# Shaping a nanobody against ribosomal protein bS20

The target is bS20, a protein of the small subunit of the bacterial ribosome. The site is mostly helical, with a short loop and a hydrophobic patch bordered by arginines.

Target sequence: MANHYSALKRARQTETRTARNRANTSRMRTQLRALRTAIAGGDAAQVKTEFSGTVSLLDKAVQKGVLHKNTASRYKARLSARVKAKTSK

Starting nanobody, 125 residues: QVQLQESGGGLVQPGGSLRLSCAASGFTDNIYYIGWFRQAPGKEREFVAASNWIIEMTNYADSVKGRFTISTDNAKNTVYLQMNSLNSGDTAVYYCAAGTRNSDYYDRPEYYDYWGQGTQVTVSS

The two are predicted to dock like this:
């Protein structure tokens, strides 16, 4: 009888975590697409709005354990440089 | 379990191009990094390129920056390596690899849990 409960619980937790990861990945990719489109279009106000939304989702992904803190920090720096390049004086 | 299958290797002349493919199957939603490593005879396996599965942030070894591009097709669970301006130093067996750990070590082969069988790329005149 030992570990049948543990095996069932682990399987259920894995399925829930997989569904959450899929949803988080889809949401993140949609927002990143929106930012890329705004950068290509050159509208500074929309770029600012989409970048802010992107930073918010990256920070939430770190809080949820979906994304490593250092990965998020490096990507935010990379995106910030691209945003600055498109809106530079 | 994640299963990886590479394809697209071959013989190419210096300055030429090849596109490698890696089909991922199984429990792919748990992938954190997916990438490419290569190993020439008598040398250690070395990092080439990686992409974060979630945000598609790319990272490259300095020796391939500007020449190689990693990309993904999530609908097909496939990762690609476009290799341009090939030279003899690129001759190696190329391995697709996937890591499921939430870590920052995208360039360390010991942090990748699943590996393909490899595809040979040979650059010679």
């Amino acid at each position: 009888m030992a570990n049948h409960y543990s095996a069932l619980k682990r399987a259920r937790q894995t399925e829930t975590r997989t569904a959450r990861n899929r949803a988080n990945t889809s949401r993140m990719r949609t927002q990143l697409r929106a930012l890329r489109t705004a950068i290509a279009g050159g509208d500074a106000a929309q770029v600012k709005t989409e970048f802010s939304g992107t930073v918010s989702l990256l920070d939430k992904a770190v809080q949820k354990g979906v994304l490593h803190k250092n990965t998020a920090s490096r990507y935010k720096a990379r995106l910030s440089a691209r945003v600055k390049a498109k809106t530079s004086k | 379990q994640v299963q990886l299958q590479e394809s697209g290797g071959g013989l190419v002349q210096p300055g030429g191009s090849l596109r490698l493919s890696c089909a991922a199957s199984g429990f792919t939603d748990n992938i954190y990094y997916i990438g490419w490593f290569r190993q020439a005879p008598g040398k250690e396996r070395e990092f080439v390129a990686a992409s974060n599965w979630i945000i598609e942030m790319t990272n490259y070894a300095d020796s391939v920056k500007g020449r190689f591009t990693i990309s993904t097709d999530n609908a097909k669970n496939t990762v690609y390596l476009q290799m341009n301006s090939l030279n003899s130093g690129d001759t190696a067996v190329y391995y697709c690899a996937a890591g499921t750990r939430n870590s920052d070590y995208y360039d360390r082969p010991e942090y990748y849990d699943y590996w393909g069988q490899g595809t040979q790329v040979t650059v010679s005149s």

Numbering is sequential along each chain, not by an antibody scheme. All structures and outcomes here come from computation, and none from experiment. Each round mutates the nanobody and compares the result with the working design, the best one so far.

## The hydrophobic patch and its rim

Q: Round 1 combines p.Phe27Tyr, p.Ile54Asn, p.Ile55Phe and p.Asp104Asn. Phe27 has no steady contact. Ile54 rests on target Thr25 and Val66, Ile55 on Met28, Leu32, Leu67 and Tyr75, and Asp104 meets Asn70, Thr71 and Arg74. What happens?

A: Predicted binding is much weaker, and no reliable pose emerges. Putting a polar group and a bulky ring into the hydrophobic patch may be responsible, but the mutations cannot be separated.

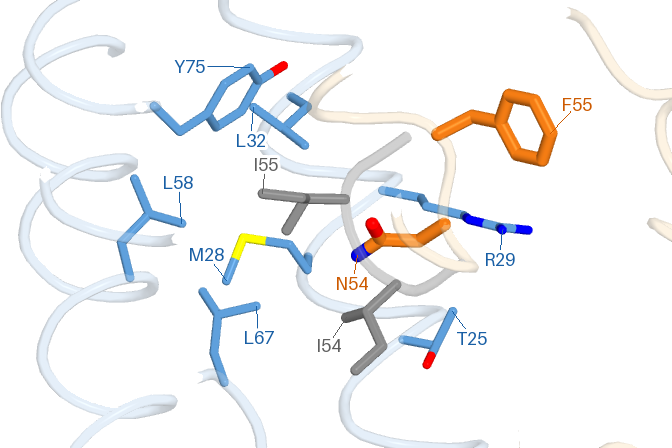
Mutations p.Ile54Asn and p.Ile55Phe overlaid on the earlier pose near Met28, Leu32, Leu67 and Tyr75, with old side chains gray, new ones orange and target residues blue. Throughout, dashed lines are the polar contacts of just the one model drawn; the text counts only contacts that most of the models share.

Q: In CDR1, Tyr33 hydrogen-bonds to the target's Thr71. How does p.Tyr33Glu fare in round 2?

A: It is predicted to be advantageous and joins the working design. Glu33 makes no steady contact, so the contacts do not explain the gain. A negative charge may simply suit this basic target.

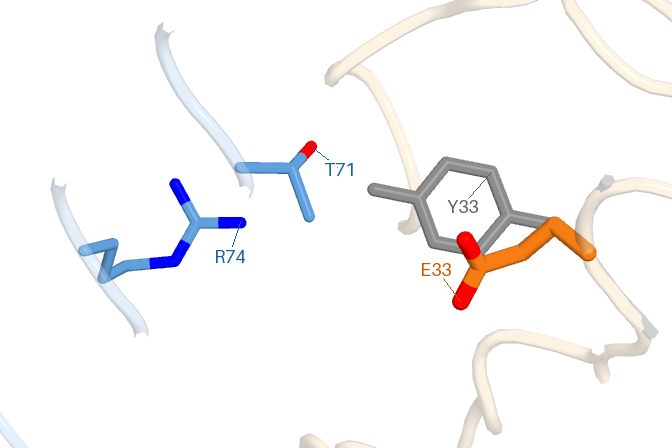
Mutation p.Tyr33Glu with target Thr71 and Arg74.

Q: Round 3 pairs p.Thr58Val with p.Tyr106Phe. Thr58 hydrogen-bonds through its backbone to target Arg78, and Tyr106 lies against Arg74. Do their hydroxyls matter?

A: The pair is predicted to be tolerated, and the working design stands. Val58 keeps the backbone bond, which needs no hydroxyl. Phe106 only grazes Arg74, and the nanobody's Glu56 stops packing on Arg29.

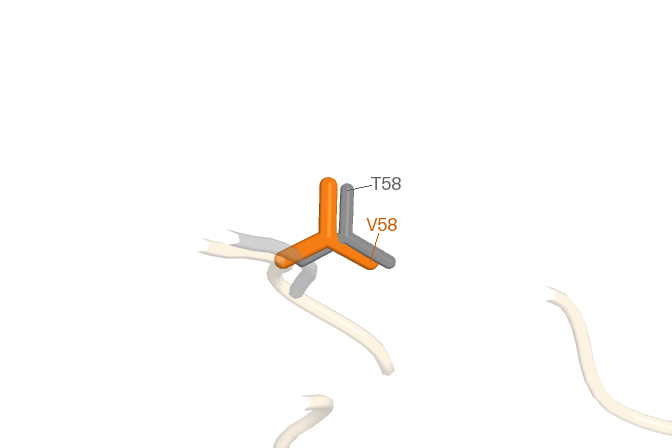
Mutation p.Thr58Val, with no target residue close enough to draw.

Q: Asp29 sits against target Thr18 and Arg22, forming a salt bridge with the latter. What does p.Asp29Ser do in round 4?

A: Predicted binding is about the same, and Asp29 stays. Serine merely brushes Thr18, Asn21 and Arg22, suggesting that this salt bridge contributes little.

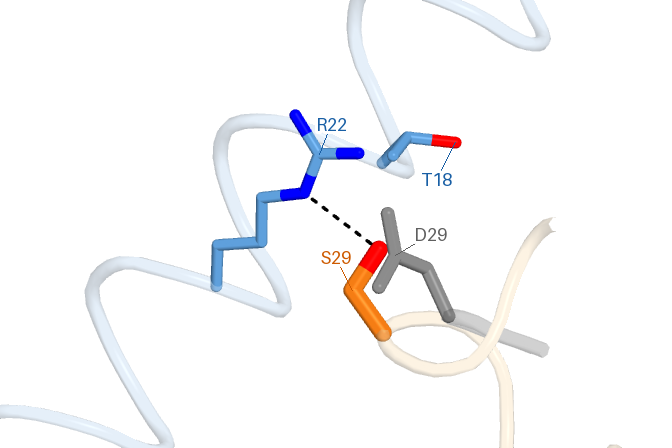
Mutation p.Asp29Ser with target Thr18 and Arg22.

## CDR3 and the surface around His68

Q: Round 5 tries p.Asp104Leu and p.Tyr106His. Asp104 packs against target His68 and Asn70, hydrogen-bonds to Thr71 and pairs with Arg74, which Tyr106 also touches. What is the result?

A: The pair is predicted to be severely damaging, leaving no trustworthy pose. Leucine cannot hydrogen-bond through its side chain and probably suits this polar surface poorly, though His106 may share the blame.

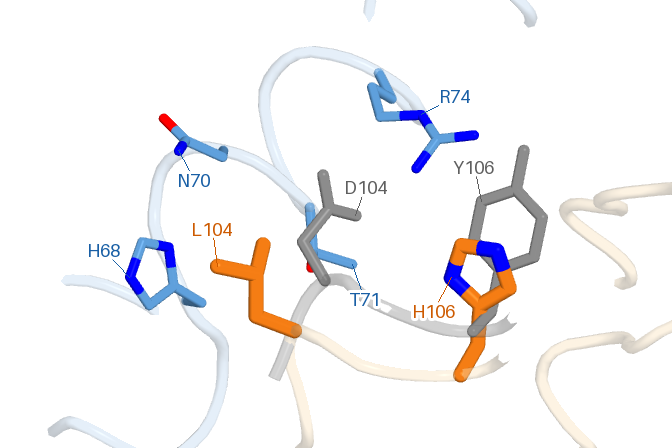
Mutations p.Asp104Leu and p.Tyr106His with target His68, Asn70, Thr71 and Arg74.

Q: Round 6 brings p.Tyr32Phe, p.Ile54Leu, p.Glu56Asn and p.Asn102Val. Tyr32 and Asn102 both touch target Leu67 and hydrogen-bond to its loop's backbone, at His68 and, for Asn102, also Gly65. Ile54 touches Val66, and Glu56 pairs with Arg29. How does the set do?

A: Predicted binding is weaker, and the pose changes. Phe32 now meets Tyr75, Leu54 meets Arg29 and Leu32, and Asn56 meets Arg82. Val102 settles on Thr25, Met28 and Leu67. Removing the polar groups that hold the target's loop plausibly lets the nanobody shift.

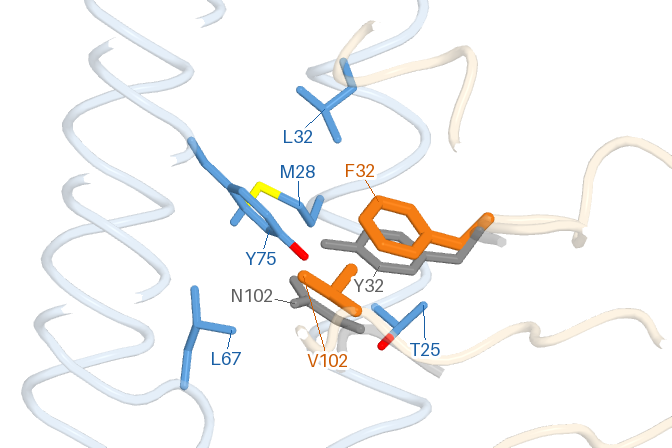
Mutations p.Asn102Val and p.Tyr32Phe, with the old binder overlaid on the new pose, near target Thr25, Met28, Leu67 and Tyr75.

Q: Round 7 tests p.Asp104Gln alone, at the residue that bonds to target Thr71 and Arg74. Is its charge needed?

A: The mutation is predicted to be tolerated, but is not kept. Gln104 loses both bonds, stays against His68 and Asn70, and hydrogen-bonds to Asn70, while the nanobody's Met57 gains contact with Arg74. A neutral polar side chain can apparently serve here.

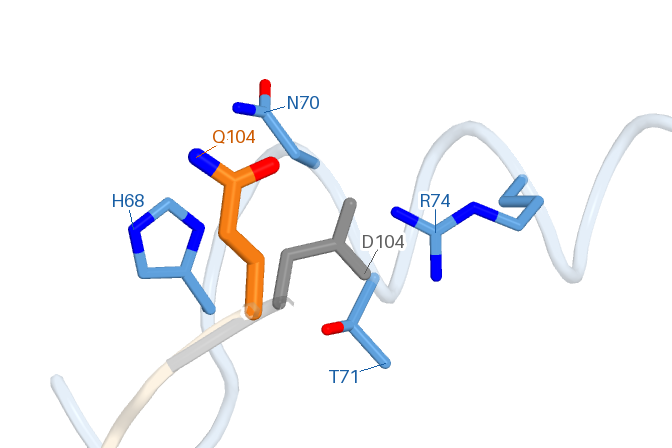
Mutation p.Asp104Gln with target His68, Asn70, Thr71 and Arg74.

## CDR2 beside the target's Arg29

Q: Trp53 makes a backbone hydrogen bond to target Arg29. What comes of p.Trp53Arg in round 8?

A: It is predicted to improve binding and is carried forward. Arg53 keeps the backbone bond but brings a positive charge close to Arg29. That would normally be unfavorable, so the contacts leave this gain unexplained.

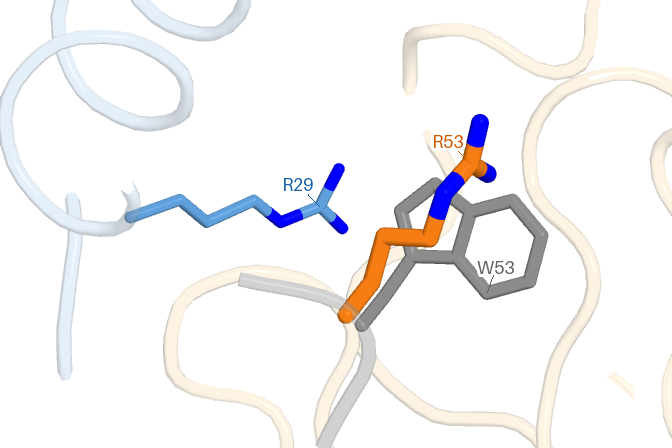
Mutation p.Trp53Arg with target Arg29.

Q: Round 9 combines p.Asp29Gln and p.Arg53Glu. The nanobody's Asp29 pairs with target Arg22, and Arg53 bonds to target Arg29. What do these charge changes bring?

A: They are predicted to impair binding. Gln29 has no steady partner, and Glu53 only skims Thr25 and Arg29, losing the backbone bond. Glu56 gains a salt bridge to Arg36, but Tyr32 and Ile54 let go of the target's loop. Those losses may outweigh any charge attraction.

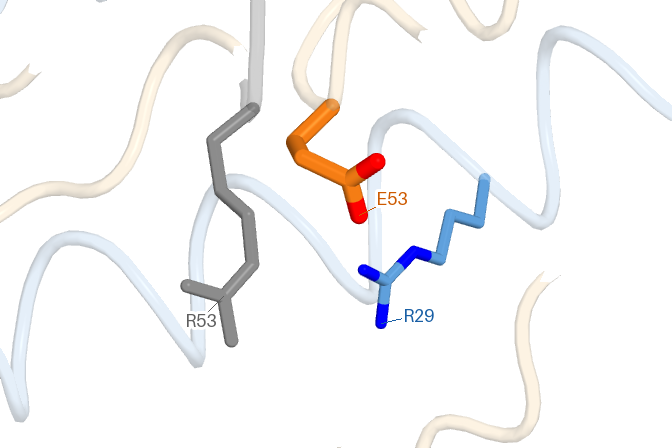
Mutation p.Arg53Glu with target Arg29.

Q: In round 10, p.Glu56Ser accompanies p.Tyr106Trp. Glu56 leans on target Arg29 and forms a salt bridge with it, while Tyr106 now just grazes Arg74. What follows?

A: Predicted binding is far weaker. Ser56 has no steady contact, and Trp106 still only grazes Arg74. Tyr32 leaves the target's Leu67 and His68 for Asn21, and Ile55 gains a backbone bond to Tyr75. The lost salt bridge or the larger ring could be the cause.

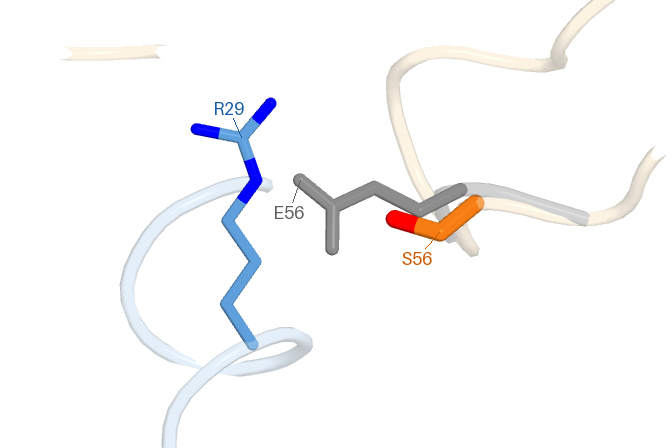
Mutation p.Glu56Ser with target Arg29.

## The outer CDR3 and the CDR2 contacts

Q: Tyr111, in CDR3, has no steady contact with the target. Does p.Tyr111Ala matter in round 11?

A: Predicted binding is essentially unchanged, and the mutation is set aside. Alanine makes no contact either, so the ring seems dispensable for this interface.

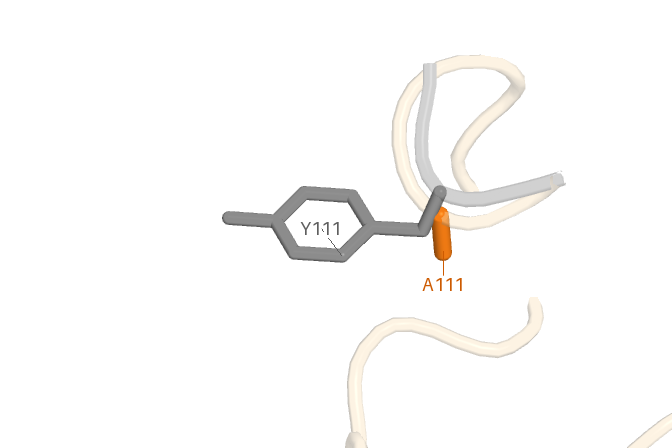
Mutation p.Tyr111Ala, with no target residue close enough to draw.

Q: Gly99, near the start of CDR3, also lacks a steady contact. What about p.Gly99Met in round 12?

A: It is predicted to be tolerated, and the working design stands. Met99 stays off the target, but other contacts shift. Tyr32 trades Leu67 and His68 for Val66, Ile54 reaches Met28, and Asp104 moves its hydrogen bond from Thr71 to Asn70. These exchanges appear to balance.

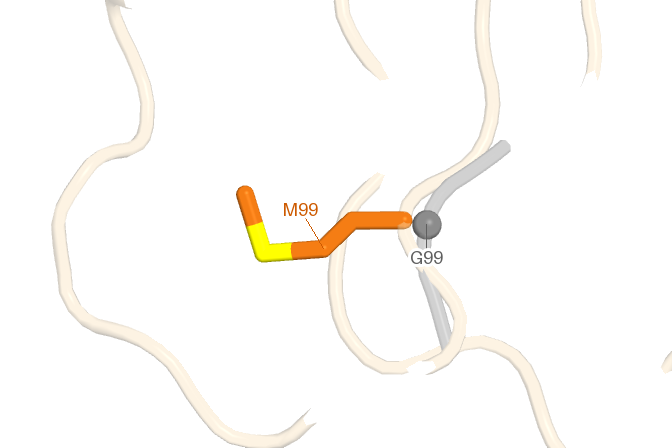
Mutation p.Gly99Met, with no target residue close enough to draw.

Q: Round 13 makes p.Asp29Ile, p.Arg53Asn, p.Glu56Phe and p.Thr58Val. The old residues all engage target arginines: Asp29 with Arg22, Arg53 and Glu56 with Arg29, and Thr58 with Arg78. How does the variant compare?

A: It is predicted to be highly damaging, and the pose differs. Phe56 lodges among Leu32, Leu35, Arg36, Leu79 and Arg82, while Asn53 scarcely reaches Leu32, and Ile29 and Val58 lack steady contacts. The new packing seemingly cannot replace the lost polar bonds.

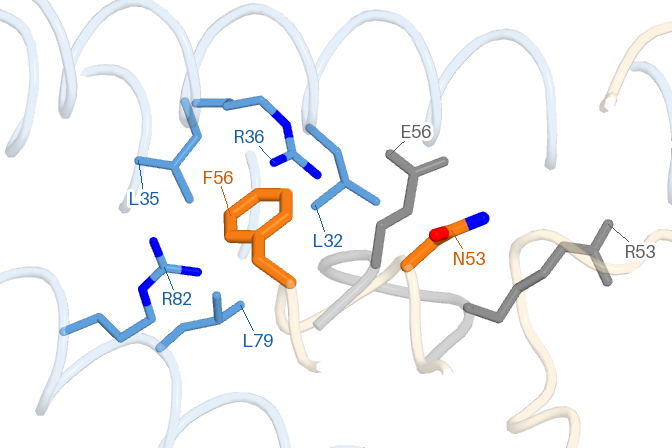
Mutations p.Glu56Phe and p.Arg53Asn, with the old binder overlaid on the new pose, near target Leu32, Leu35, Arg36, Leu79 and Arg82.

Q: Round 14 joins p.Ile54Leu with p.Asp107Arg, p.Glu110Gly and p.Tyr111Ala. Ile54 rests on target Val66, and the other three, in CDR3, have no steady contacts. What is the effect?

A: Predicted binding is stronger, and all four enter the working design. Leu54 lies across Thr25, Met28 and Leu67, Met57 gains Arg74, and the CDR3 replacements stay off the target. Leucine may fit the hydrophobic patch better, but it is never tested alone and also features in round 6's weaker variant.

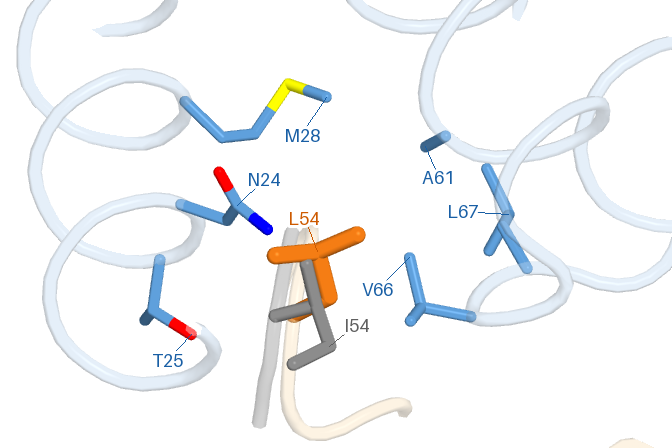
Mutation p.Ile54Leu with target Thr25, Met28, Val66 and Leu67.

## CDR3 and the CDR1 edge

Q: Round 15 applies p.Asp29Glu, p.Thr58Ser, p.Asn102Asp and p.Ser103Asp. Asp29 pairs with target Arg22 and Thr58 bonds to Arg78. Asn102 hydrogen-bonds to the backbone of Gly65 and His68, and Ser103 brushes His68 and Thr71. What happens?

A: The set is predicted to impair binding sharply, with no dependable pose. Unlike asparagine, aspartate cannot donate a side-chain hydrogen bond to a backbone carbonyl. That makes Asp102 a suspect, though an unproven one.

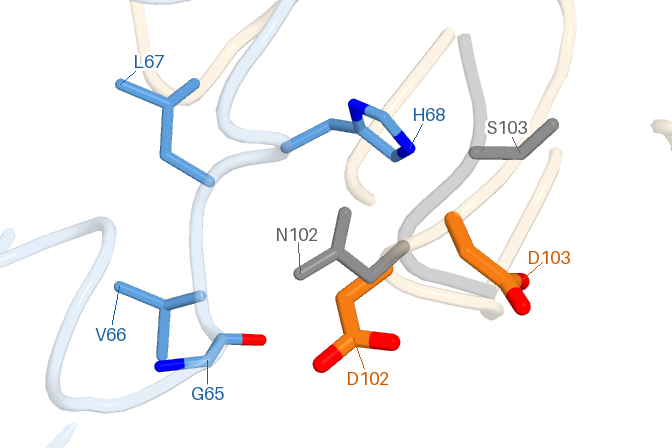
Mutations p.Asn102Asp and p.Ser103Asp overlaid on the earlier pose, beside target Gly65, Val66, Leu67 and His68.

Q: Round 16 pairs p.Gly99Met with p.Tyr105Asp. Neither old residue holds a steady contact with the target. Does anything change?

A: The pair is predicted to be advantageous, and both are kept. Neither new residue makes a steady contact. Tyr32 moves its hydrogen bond from the backbone of His68 to that of Gly65 and packs on Val66. Leu54 gains a backbone bond to Arg29, and Met57 leaves Arg74. The effect looks indirect, and since Met99 alone is neutral in round 12, it may depend on Asp105 or on round 14's mutations.

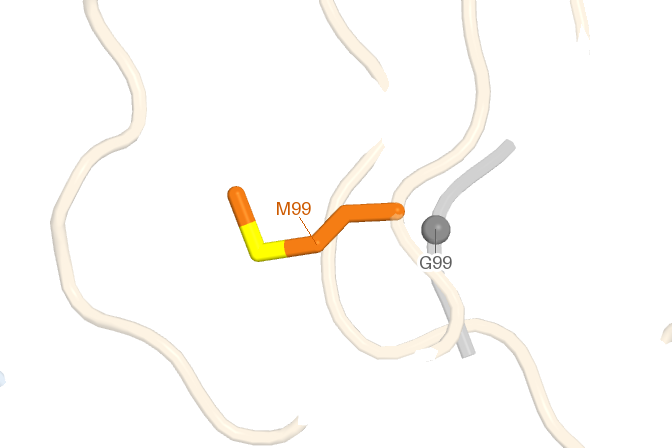
Mutation p.Gly99Met, with no target residue near enough to show.

Q: Ser103 lightly touches target His68 and Thr71. How does p.Ser103Asn do in round 17?

A: Predicted binding hardly moves, so serine stays. Asn103 only brushes His68, consistent with a peripheral position.

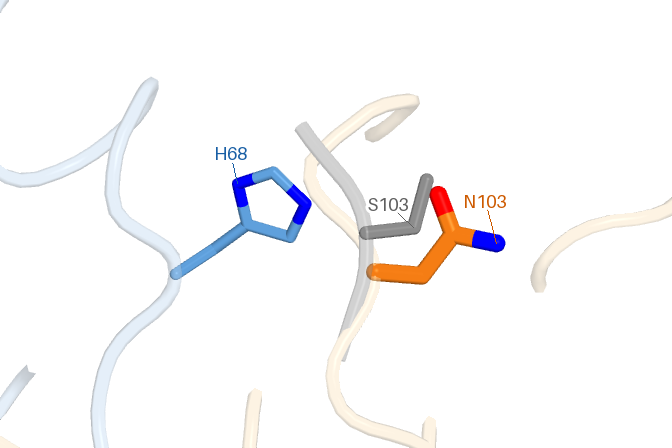
Mutation p.Ser103Asn with target His68.

Q: Round 18 tries p.Asp29Glu alone, at the residue that packs on target Thr18 and pairs with Arg22. Does side-chain length matter?

A: The mutation is predicted to be tolerated and is not adopted. Glu29 has no steady contact, again suggesting that the salt bridge is optional.

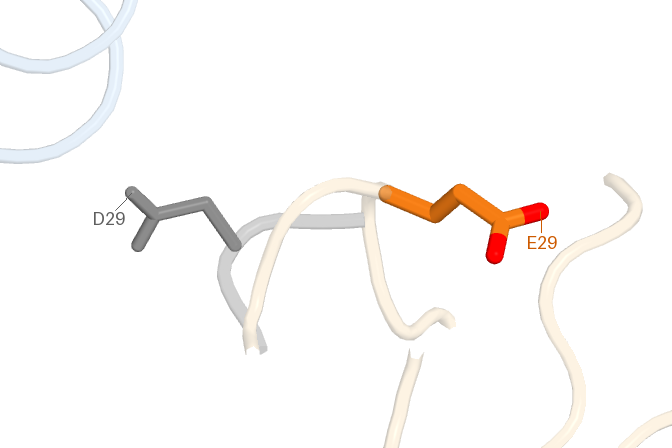
Mutation p.Asp29Glu, with the old binder overlaid on the new pose and no target residue close enough to draw.

## The whole interface

The best design is the one from round 16. It carries p.Tyr33Glu, p.Trp53Arg, p.Ile54Leu, p.Gly99Met, p.Tyr105Asp, p.Asp107Arg, p.Glu110Gly and p.Tyr111Ala. Its predicted binding is much stronger than the starting nanobody's, and its interface is modelled with confidence.

Final sequence: QVQLQESGGGLVQPGGSLRLSCAASGFTDNIYEIGWFRQAPGKEREFVAASNRLIEMTNYADSVKGRFTISTDNAKNTVYLQMNSLNSGDTAVYYCAAMTRNSDDYRRPGAYDYWGQGTQVTVSS

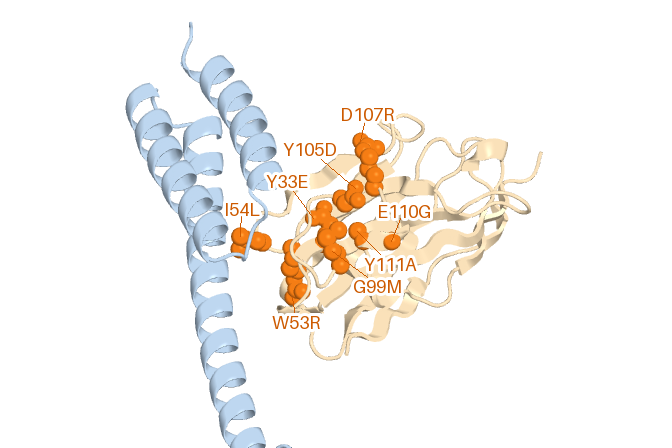
The final complex, with the target pale blue, the nanobody pale orange and side chains that differ from the start as orange spheres.

The predictions favor a hydrophobic CDR2 core. Aliphatic Leu54 and Ile55 cover the target's Met28, Leu32 and Leu67, and Met57 lies on Tyr75 and Arg78. Around them, the backbones of Arg53 and Leu54 bond to target Arg29, while Thr58 and Asn59 hold Arg78.

At the target's loop, they favor side chains that can donate hydrogen bonds, as Tyr32 and Asn102 can, with a polar Asp or Gln at nanobody position 104. Positions 29 and 103 allow some variation. Glu33 and Arg53 are each favored for reasons the contacts do not reveal.

The predictions disfavor variants that put a polar residue at 54 with a ring at 55, take the amide from 102, make 104 hydrophobic or replace Glu56. Each warning comes from combined mutations, so none convicts a single residue. Nor is charge matching a sufficient guide on this basic target: several modelled salt bridges prove expendable, and variants that lose the pose or shift it substantially tend to fare worse.